User: The target is a bacterial DUF721 domain-containing protein.
Target sequence: MSWNSFKNLAKQKTYQSHTWRQAKDSLVIEHANKLLLQMLGDQAENKAQVIYFKNKILTIAVLSDEVLARLTEDKEVFIAAINEHWQQSLVTDLHFLS
Starting nanobody, numbered sequentially along the chain: QVQLVESGGGLVQAGGSLRLSCAASRRHSLLAIMAWFRQAPGKEREFVAKINLEDGSTTYGDSVKGRFTISRDNAEYLVYLQMDSLKPEDTAVYYCAAGHAPYGDISVSGFSYWGQGTQVTVSS

Co-folded model of the target and the binder:
């Protein structure tokens, strides 16, 4: 294997690893947004959205004090639903932007 | 939080019947499964029965098939365990459990919420 071929293979493996991590994080966010709708119902559509997932913390944008209160009260239920689905302790806390 | 409260335990003679109930303190749309486990003295907690809250499908442990029936109240997260043809071997503390993953692992680790248990004693 030539040096140039090795560098190209190394770049491709790095890109594929990064892409799979990004894809998994996107699936976690997508699933968490489905859970938000299930928990809050159609009335809460566009009043809360999971926007970011990093370091085991989901960041949720919240535009309603009522929705914020509901999510704060049911935070542990929401986290458990995510972690049970993925069978991993992926999420440990929520961060609200309001 | 989700809290589970069992009731209906007691002393019964072999061949008899008991009906256990489990009520969730709050209705949560995210709960997808409820189950019964039991633990006899000196033994590990054992799966008894589960019910999928979405489609009503049920699964039973081998030692109770044909004798126990799990069911639910359609209006509430209220689940029952009808226990018929009871044997002394069924003597245990019975625990209600609930979780969010209806097709997940039936082990203890697959359930996030547990009741405190109700004693069932089957005398010979």
């Amino acid at each position: 294997m030539s040096w140039n071929s090795f560098k190209n293979l190394a770049k491709q493996k790095t890109y594929q690893s990064h892409t799979w991590r990004q894809a998994k994080d996107s699936l976690v966010i997508e699933h968490a947004n489905k859970l938000l709708l299930q928990m809050l119902g159609d009335q809460a559509e566009n009043k809360a959205q999971v926007i970011y997932f990093k370091n085991k913390i989901l960041t949720i944008a919240v535009l309603s004090d009522e929705v914020l209160a509901r999510l704060t009260e049911d935070k542990e239920v929401f986290i458990a639903a995510i972690n049970e689905h993925w069978q991993q302790s992926l999420v440990t806390d929520l961060h609200f932007l309001s | 939080q989700v809290q589970l409260v069992e009731s209906g335990g007691g002393l019964v003679q072999a061949g008899g019947s008991l009906r256990l109930s489990c009520a969730a303190s709050r209705r949560h749309s995210l709960l997808a499964i409820m189950a019964w486990f039991r633990q006899a003295p000196g033994k590990e907690r054992e799966f008894v029965a589960k019910i999928n809250l979405e489609d009503g499908s049920t699964t039973y442990g081998d030692s109770v098939k044909g004798r126990f029936t799990i069911s639910r109240d359609n209006a509430e997260y209220l689940v029952y365990l009808q226990m018929d043809s009871l044997k002394p071997e069924d003597t245990a503390v019975y625990y209600c459990a609930a979780g969010h993953a209806p097709y997940g692992d039936i082990s203890v680790s697959g359930f996030s919420y547990w009741g405190q248990g109700t004693q069932v004693t089957v005398s010979s």

Advisor: All structures and binding effects discussed here are computed predictions rather than measurements.

User: What does A101→N do in the nanobody's CDR3?

Advisor: It is predicted to improve binding. A101 rests against target E84 and hydrogen-bonds to it through its own backbone. N101 keeps both interactions and adds a hydrogen bond to the E84 backbone, which probably explains the gain, since an amide can bond where a methyl group cannot. This mutant becomes the current lead.

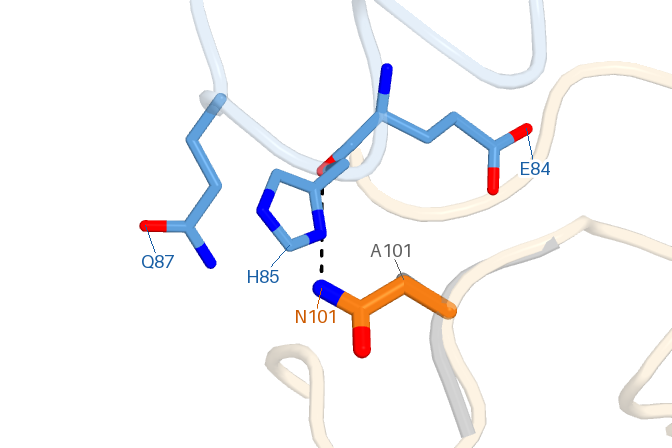
A101→N near target E84, H85 and Q87, with the old side chain gray, the new one orange and target residues blue. Only one of the repeated predictions is pictured each time, with dashes for its possible hydrogen bonds; only those that persist from model to model count as bonds in the text.

User: What about S29→N and L30→K in CDR1, with G99→V and Y113→H in CDR3?

Advisor: Predicted affinity decreases sharply, and the mutant cannot be placed reliably on the target. In the current lead, S29 hydrogen-bonds to target Q38, and L30 nestles against target Q38, M39, V77 and F78, while G99 and Y113 only graze the surface. A charged lysine may suit that largely hydrophobic patch poorly, but any of the four substitutions could contribute. None is kept.

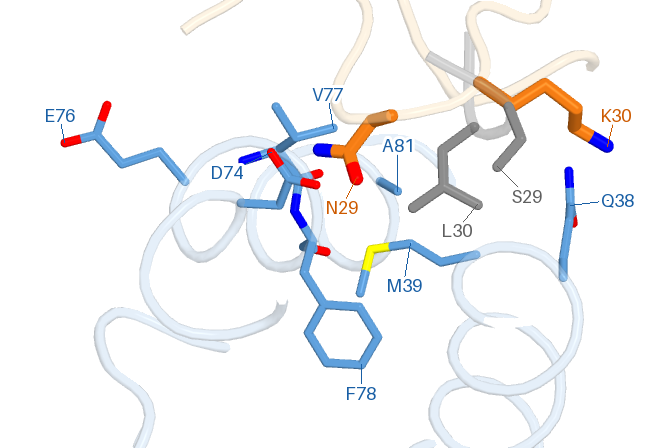
L30→K and S29→N overlaid on the earlier pose, near target Q38, M39, V77 and F78.

User: And S29→P, H100→F, N101→S and G110→R?

Advisor: Together they are predicted to stabilize the complex, and all four enter the current lead. P29 retains the backbone hydrogen bond to target Q38 and adds contact with M39. F100 keeps the histidine's contacts with target A80, A81 and E84 and also reaches V77, a plausible fit of a nonpolar ring to small hydrophobic side chains. R110 now lies against target Q87, with which the nanobody's S109 gains hydrogen bonds. On the other side, S101 gives up the asparagine's bonds to E84, and L30 loses contact with V77. No single substitution can be credited.

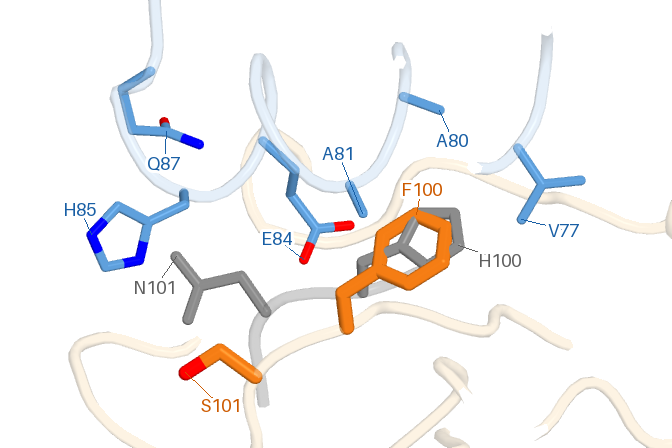
H100→F and N101→S beside target V77, A80, A81 and E84.

User: How does the mutant with F100→M, S101→L, R110→T and S112→D fare?

Advisor: It is predicted to impair binding severely, and its position on the target is uncertain. It removes the F100 ring from the target helix and shortens the side chain lying on target Q87. S112 hydrogen-bonds to target E84, so an aspartate there might bring two negative charges together. The effect of leucine at 101, where serine has little contact, is unclear. The current lead stands.

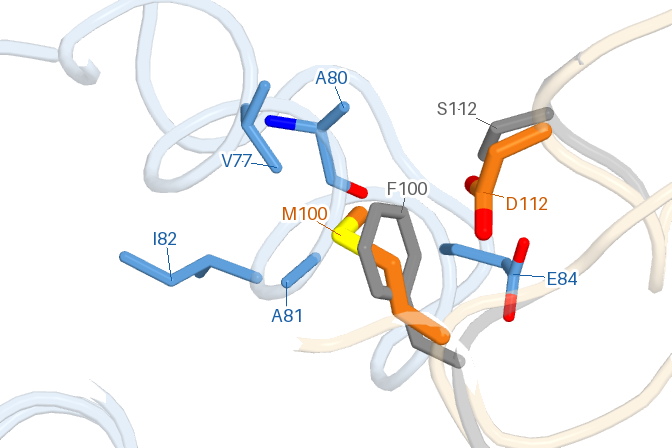
F100→M and S112→D superimposed on the earlier pose, by target V77, A80, A81 and E84.

User: What happens with G99→K, F111→Y and S112→Y?

Advisor: The complex is predicted to be strongly destabilized, with no dependable binding geometry, so these are dropped. G99 and F111 only brush target E84, whereas S112 bonds to it through both backbone and side chain. All three replacements are larger and may crowd the interface or reshape CDR3.

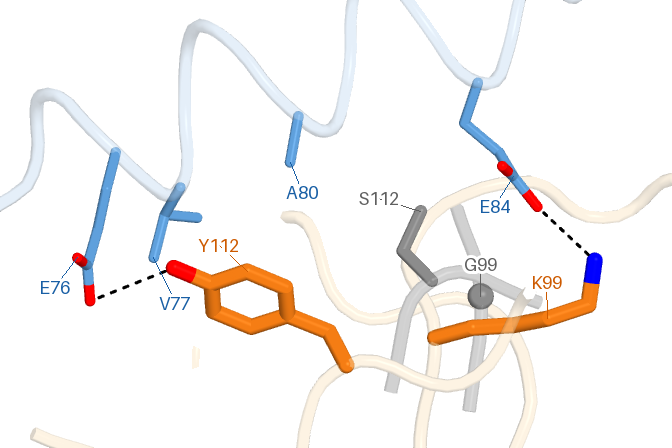
S112→Y and G99→K near target E76, V77, A80 and E84.

User: What does Y113→D do alone?

Advisor: Predicted affinity falls steeply. In the current lead, Y113 hydrogen-bonds to target E76, but D113 makes no lasting contact with the target. Aspartate is much shorter and shares the glutamate's charge, which probably makes it a poor partner. The nanobody also loses the S109 bonds to target Q87 and the S112 backbone bond to target E84. New contacts, of L30 with target V77 and of S101 with target E84 and H85, do not compensate. Tyrosine stays.

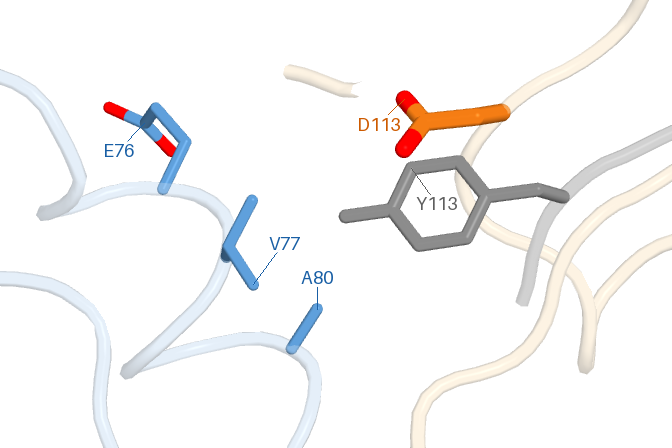
Y113→D beside target E76, V77 and A80.

User: How about R26→Y, P29→H, L30→W and F100→H?

Advisor: This set is predicted to impair binding greatly, and no trustworthy pose emerges. Tyrosine cannot reproduce the salt bridge from R26 to target D74. P29 and L30 both lie against target M39, with L30 also touching L35, Q38 and F78, so larger rings may not fit. Histidine at 100 is tolerated in the starting design, which makes it a less likely sole cause. Nothing carries forward.

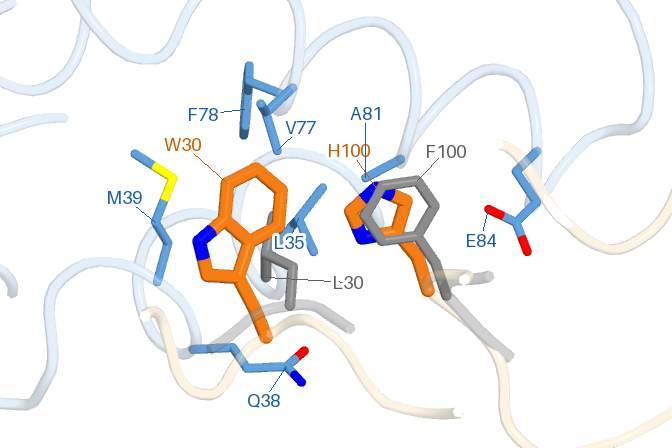
L30→W and F100→H with target L35, M39, F78, A81 and E84.

User: What is the result of P29→V, F100→P and S109→P?

Advisor: Predicted affinity decreases markedly, with the binding mode left unresolved. F100 bonds through its backbone to target E84, and S109 does so to target Q87. Proline has no backbone NH to donate and restricts loop shape, so either substitution could disturb CDR3. Valine's effect at 29, beside target Q38 and M39, cannot be separated from theirs. The current lead is unchanged.

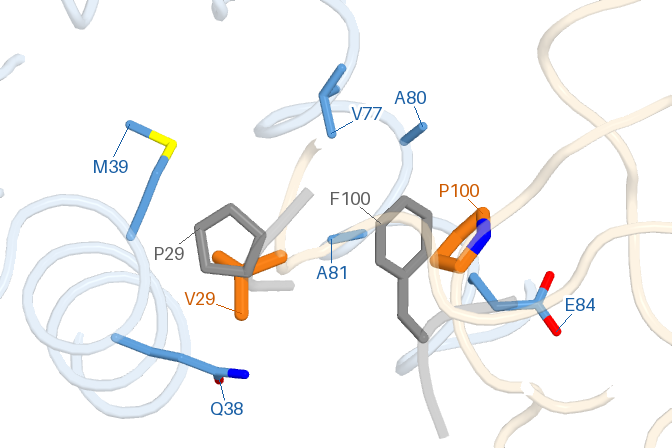
F100→P and P29→V near target Q38, M39, V77, A80 and E84.

User: And R26→N, H28→V, R110→T and Y113→N?

Advisor: They are predicted to destabilize the complex heavily, leaving no reliable model of the interface. In the current lead, R26 forms a salt bridge with target D74, and H28 hydrogen-bonds to D74 while touching M39 and V77. R110 meets target Q87, and Y113 bonds to target E76. Every replacement is smaller and two positive charges disappear, probably a poor match for this acidic surface. All four are discarded.

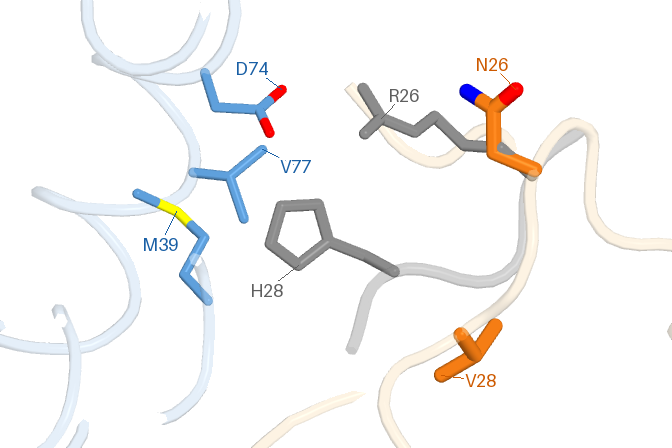
H28→V and R26→N laid over the earlier pose, by target M39, D74 and V77.

User: What do L30→H and S112→G do?

Advisor: The pair is predicted to impair binding substantially and is not retained. The new contacts are unknown because the pose is uncertain. Histidine brings a polar ring to the patch around target L35, M39 and F78, while glycine removes the hydroxyl that bonds to target E84. Either could account for the loss.

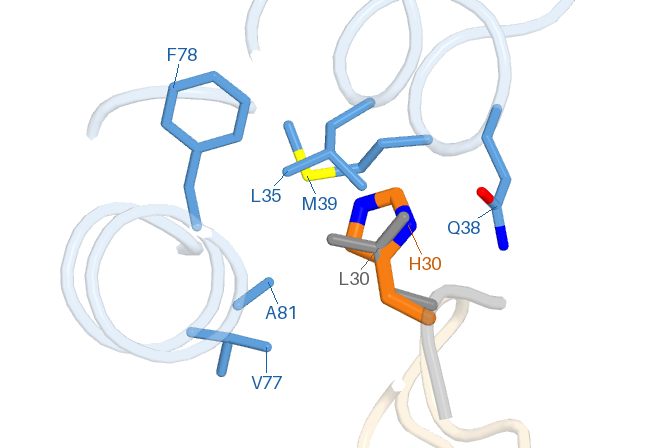
L30→H overlaid on the earlier pose, among target L35, Q38, M39 and F78.

User: What about P29→L, G99→A, S109→H and F111→L?

Advisor: A large decrease in affinity is predicted, without a credible bound arrangement. Leucine removes proline's backbone constraint next to target Q38 and M39, and histidine replaces the small serine bonded to target Q87. G99 and F111 have so little contact that any effect there may come through loop shape. The current lead holds.

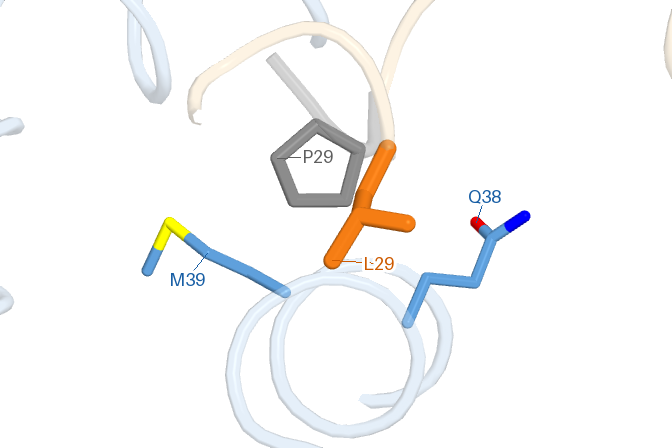
P29→L next to target Q38 and M39.

User: And P29→L combined with S109→N and Y113→D?

Advisor: This mutant is also predicted to impair binding severely, has no well-defined pose, and is set aside. It alters the residues that meet target Q38 and M39, Q87, and E76, respectively. Y113→D alone already causes a large predicted loss, so the result says little about the other two substitutions.

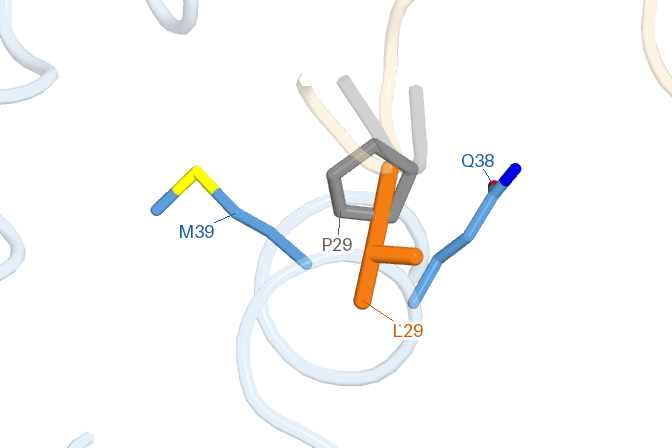
This mutant's P29→L substitution, with target Q38 and M39.

User: What follows from H28→Y in CDR1 and G104→A in CDR3?

Advisor: Predicted affinity increases, making this the current lead. Y28 keeps contact with target V77 but lacks the histidine's M39 contact and D74 hydrogen bond. Position 104 has no persistent target contact before or after. Elsewhere, R26 gains a salt bridge to target E73 and R110 gains one to target E84, while the F100 backbone bond to E84 and the S109 bonds to target Q87 disappear. The new charge pairs may outweigh those losses, though which substitution brings them about is unknown.

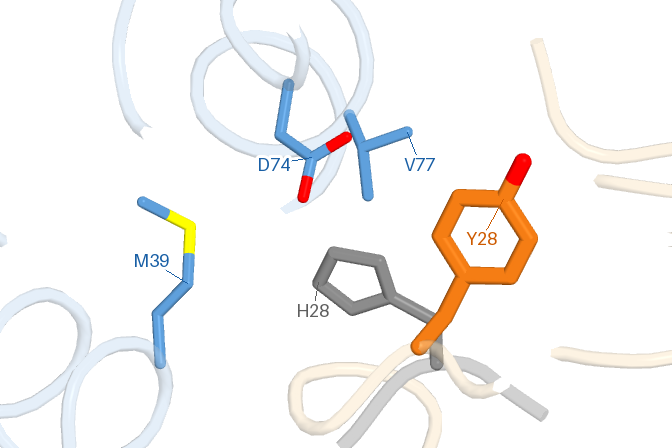
H28→Y near target M39, D74 and V77.

User: How do I33→V in CDR1 and S101→N and D105→P in CDR3 turn out?

Advisor: They are predicted to improve binding, and all three join the current lead. The contacts do not explain why. Positions 33 and 105 make no stable target contact in either form, and N101, like the serine, only skims target E84. Proline might stiffen CDR3, or removing an aspartate might help near an acidic target, but both ideas are conjecture.

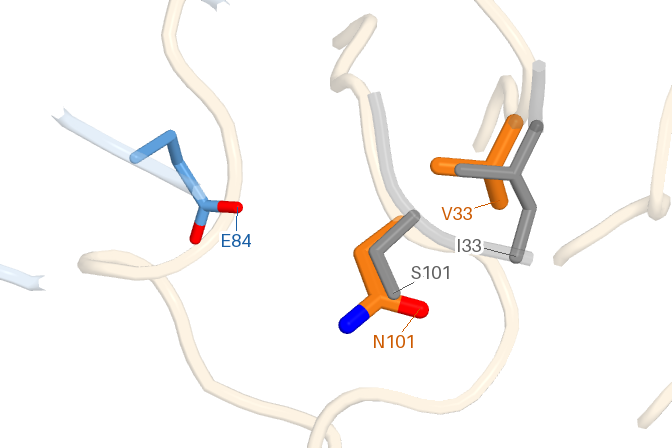
S101→N and I33→V, shown with target E84.

User: What about E54→R in CDR2 together with F100→Q?

Advisor: The pair is predicted to destabilize the complex greatly, and its docking is uncertain. E54 has only marginal contact with target Q38, whereas F100 covers target V77, A80, A81 and E84. Replacing that ring with a flexible polar side chain is the more evident suspect, although the charge reversal at 54 could also matter. Neither is adopted.

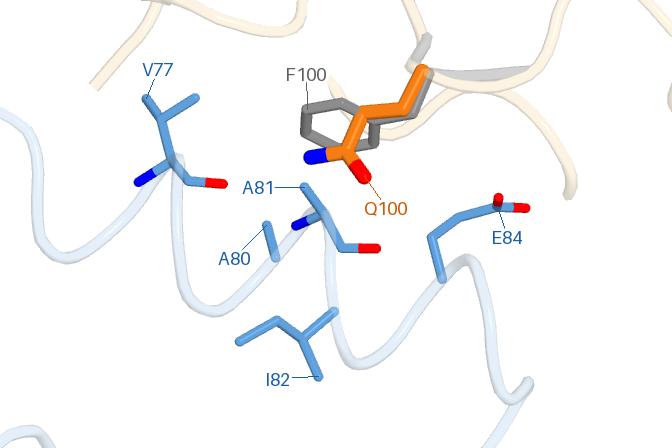
F100→Q superimposed on the earlier pose, against target V77, A80, A81 and E84.

User: What do Y28→H, L30→W and Y113→N give?

Advisor: Predicted affinity drops sharply, with no convincing placement on the target. Y28 touches target V77, as histidine does in earlier leads. L30 now contacts target L35, Q38, M39, V77 and F78, where tryptophan may be too bulky, and asparagine may be too short to preserve the Y113 bond to target E76. The current lead remains.

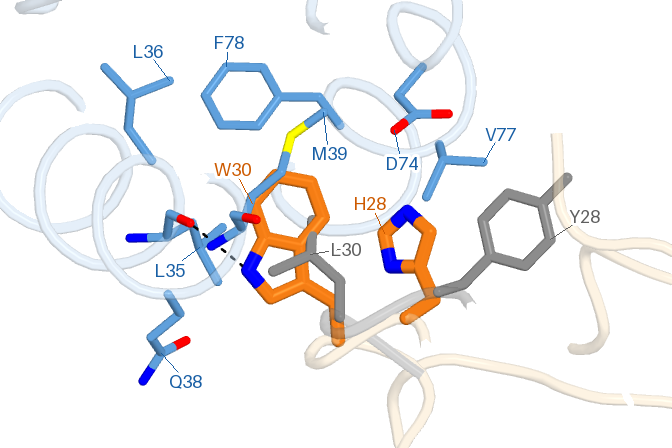
L30→W and Y28→H near target L35, Q38, M39, V77 and F78.

User: And R26→T with F100→A?

Advisor: These are predicted to impair binding heavily, and the pose is again unreliable. R26 forms salt bridges with target E73 and D74, despite lying near the like-charged target R70. Threonine cannot make those bridges, and alanine removes most of the side chain covering target V77, A80 and A81. Both losses plausibly matter, and neither substitution is kept.

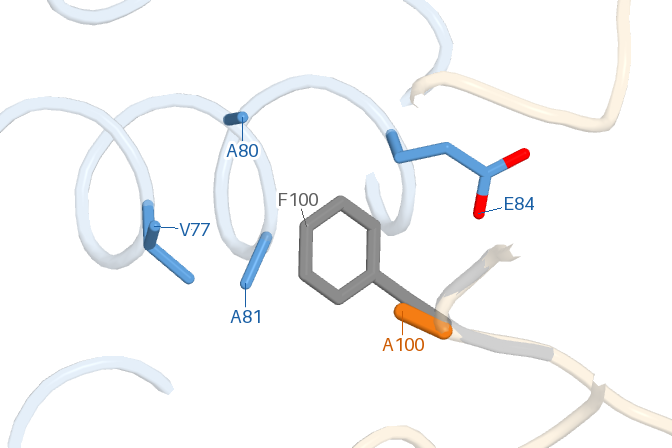
F100→A laid over the earlier pose, beside target V77, A80, A81 and E84.

User: What happens with Y28→L, R110→F and Y113→D?

Advisor: Strong destabilization of the complex is predicted, with no clear binding mode. Leucine might still touch target V77, but phenylalanine cannot replace the R110 salt bridge to target E84. Y113→D, unfavorable alone in an earlier lead, again removes the tyrosine bonded to target E76. The current lead is retained.

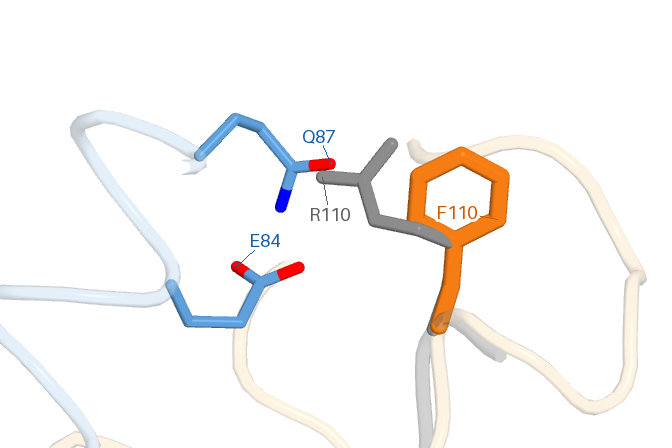
R110→F overlaid on the earlier pose, near target E84 and Q87.

User: Which design is best overall, and what does this target want from a binder?

Advisor: The best is the current lead, which differs from the start by H28→Y, S29→P, I33→V, H100→F, A101→N, G104→A, D105→P and G110→R. Its predicted binding is far better than the starting design's, and its interface is modelled with confidence.
Final sequence: QVQLVESGGGLVQAGGSLRLSCAASRRYPLLAVMAWFRQAPGKEREFVAKINLEDGSTTYGDSVKGRFTISRDNAEYLVYLQMDSLKPEDTAVYYCAAGFNPYAPISVSRFSYWGQGTQVTVSS

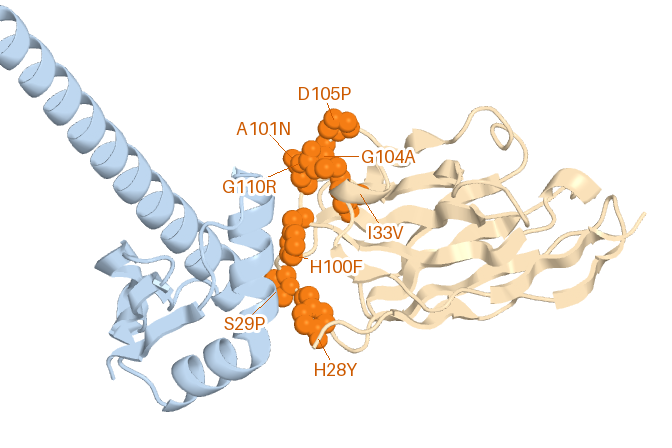
The whole final complex, with the target pale blue, the nanobody pale orange and side chains that differ from the start as orange spheres.

The predictions favor hydrophobic contact with the target's helices, flanked by partners for its acidic residues. The hydrophobic part comes from leucine at nanobody position 30, against target L35, M39, V77 and F78, and phenylalanine at 100, over target V77, A80 and A81. Y28 adds contact with V77, and P29 holds a backbone hydrogen bond to target Q38. Around these, the predictions favor long side chains that bond to carboxylates: arginine at 26 for target E73 and D74, arginine at 110 for target E84, and tyrosine at 113 for target E76.

The clearest thing to avoid is aspartate at 113, which is predicted to impair binding on its own. Mutants with polar or bulkier residues at 30, nonaromatic residues at 100, replacements for either arginine, or replacements for S109 or S112 also fare poorly. Those substitutions always come with others, so they are cautions rather than established individual effects.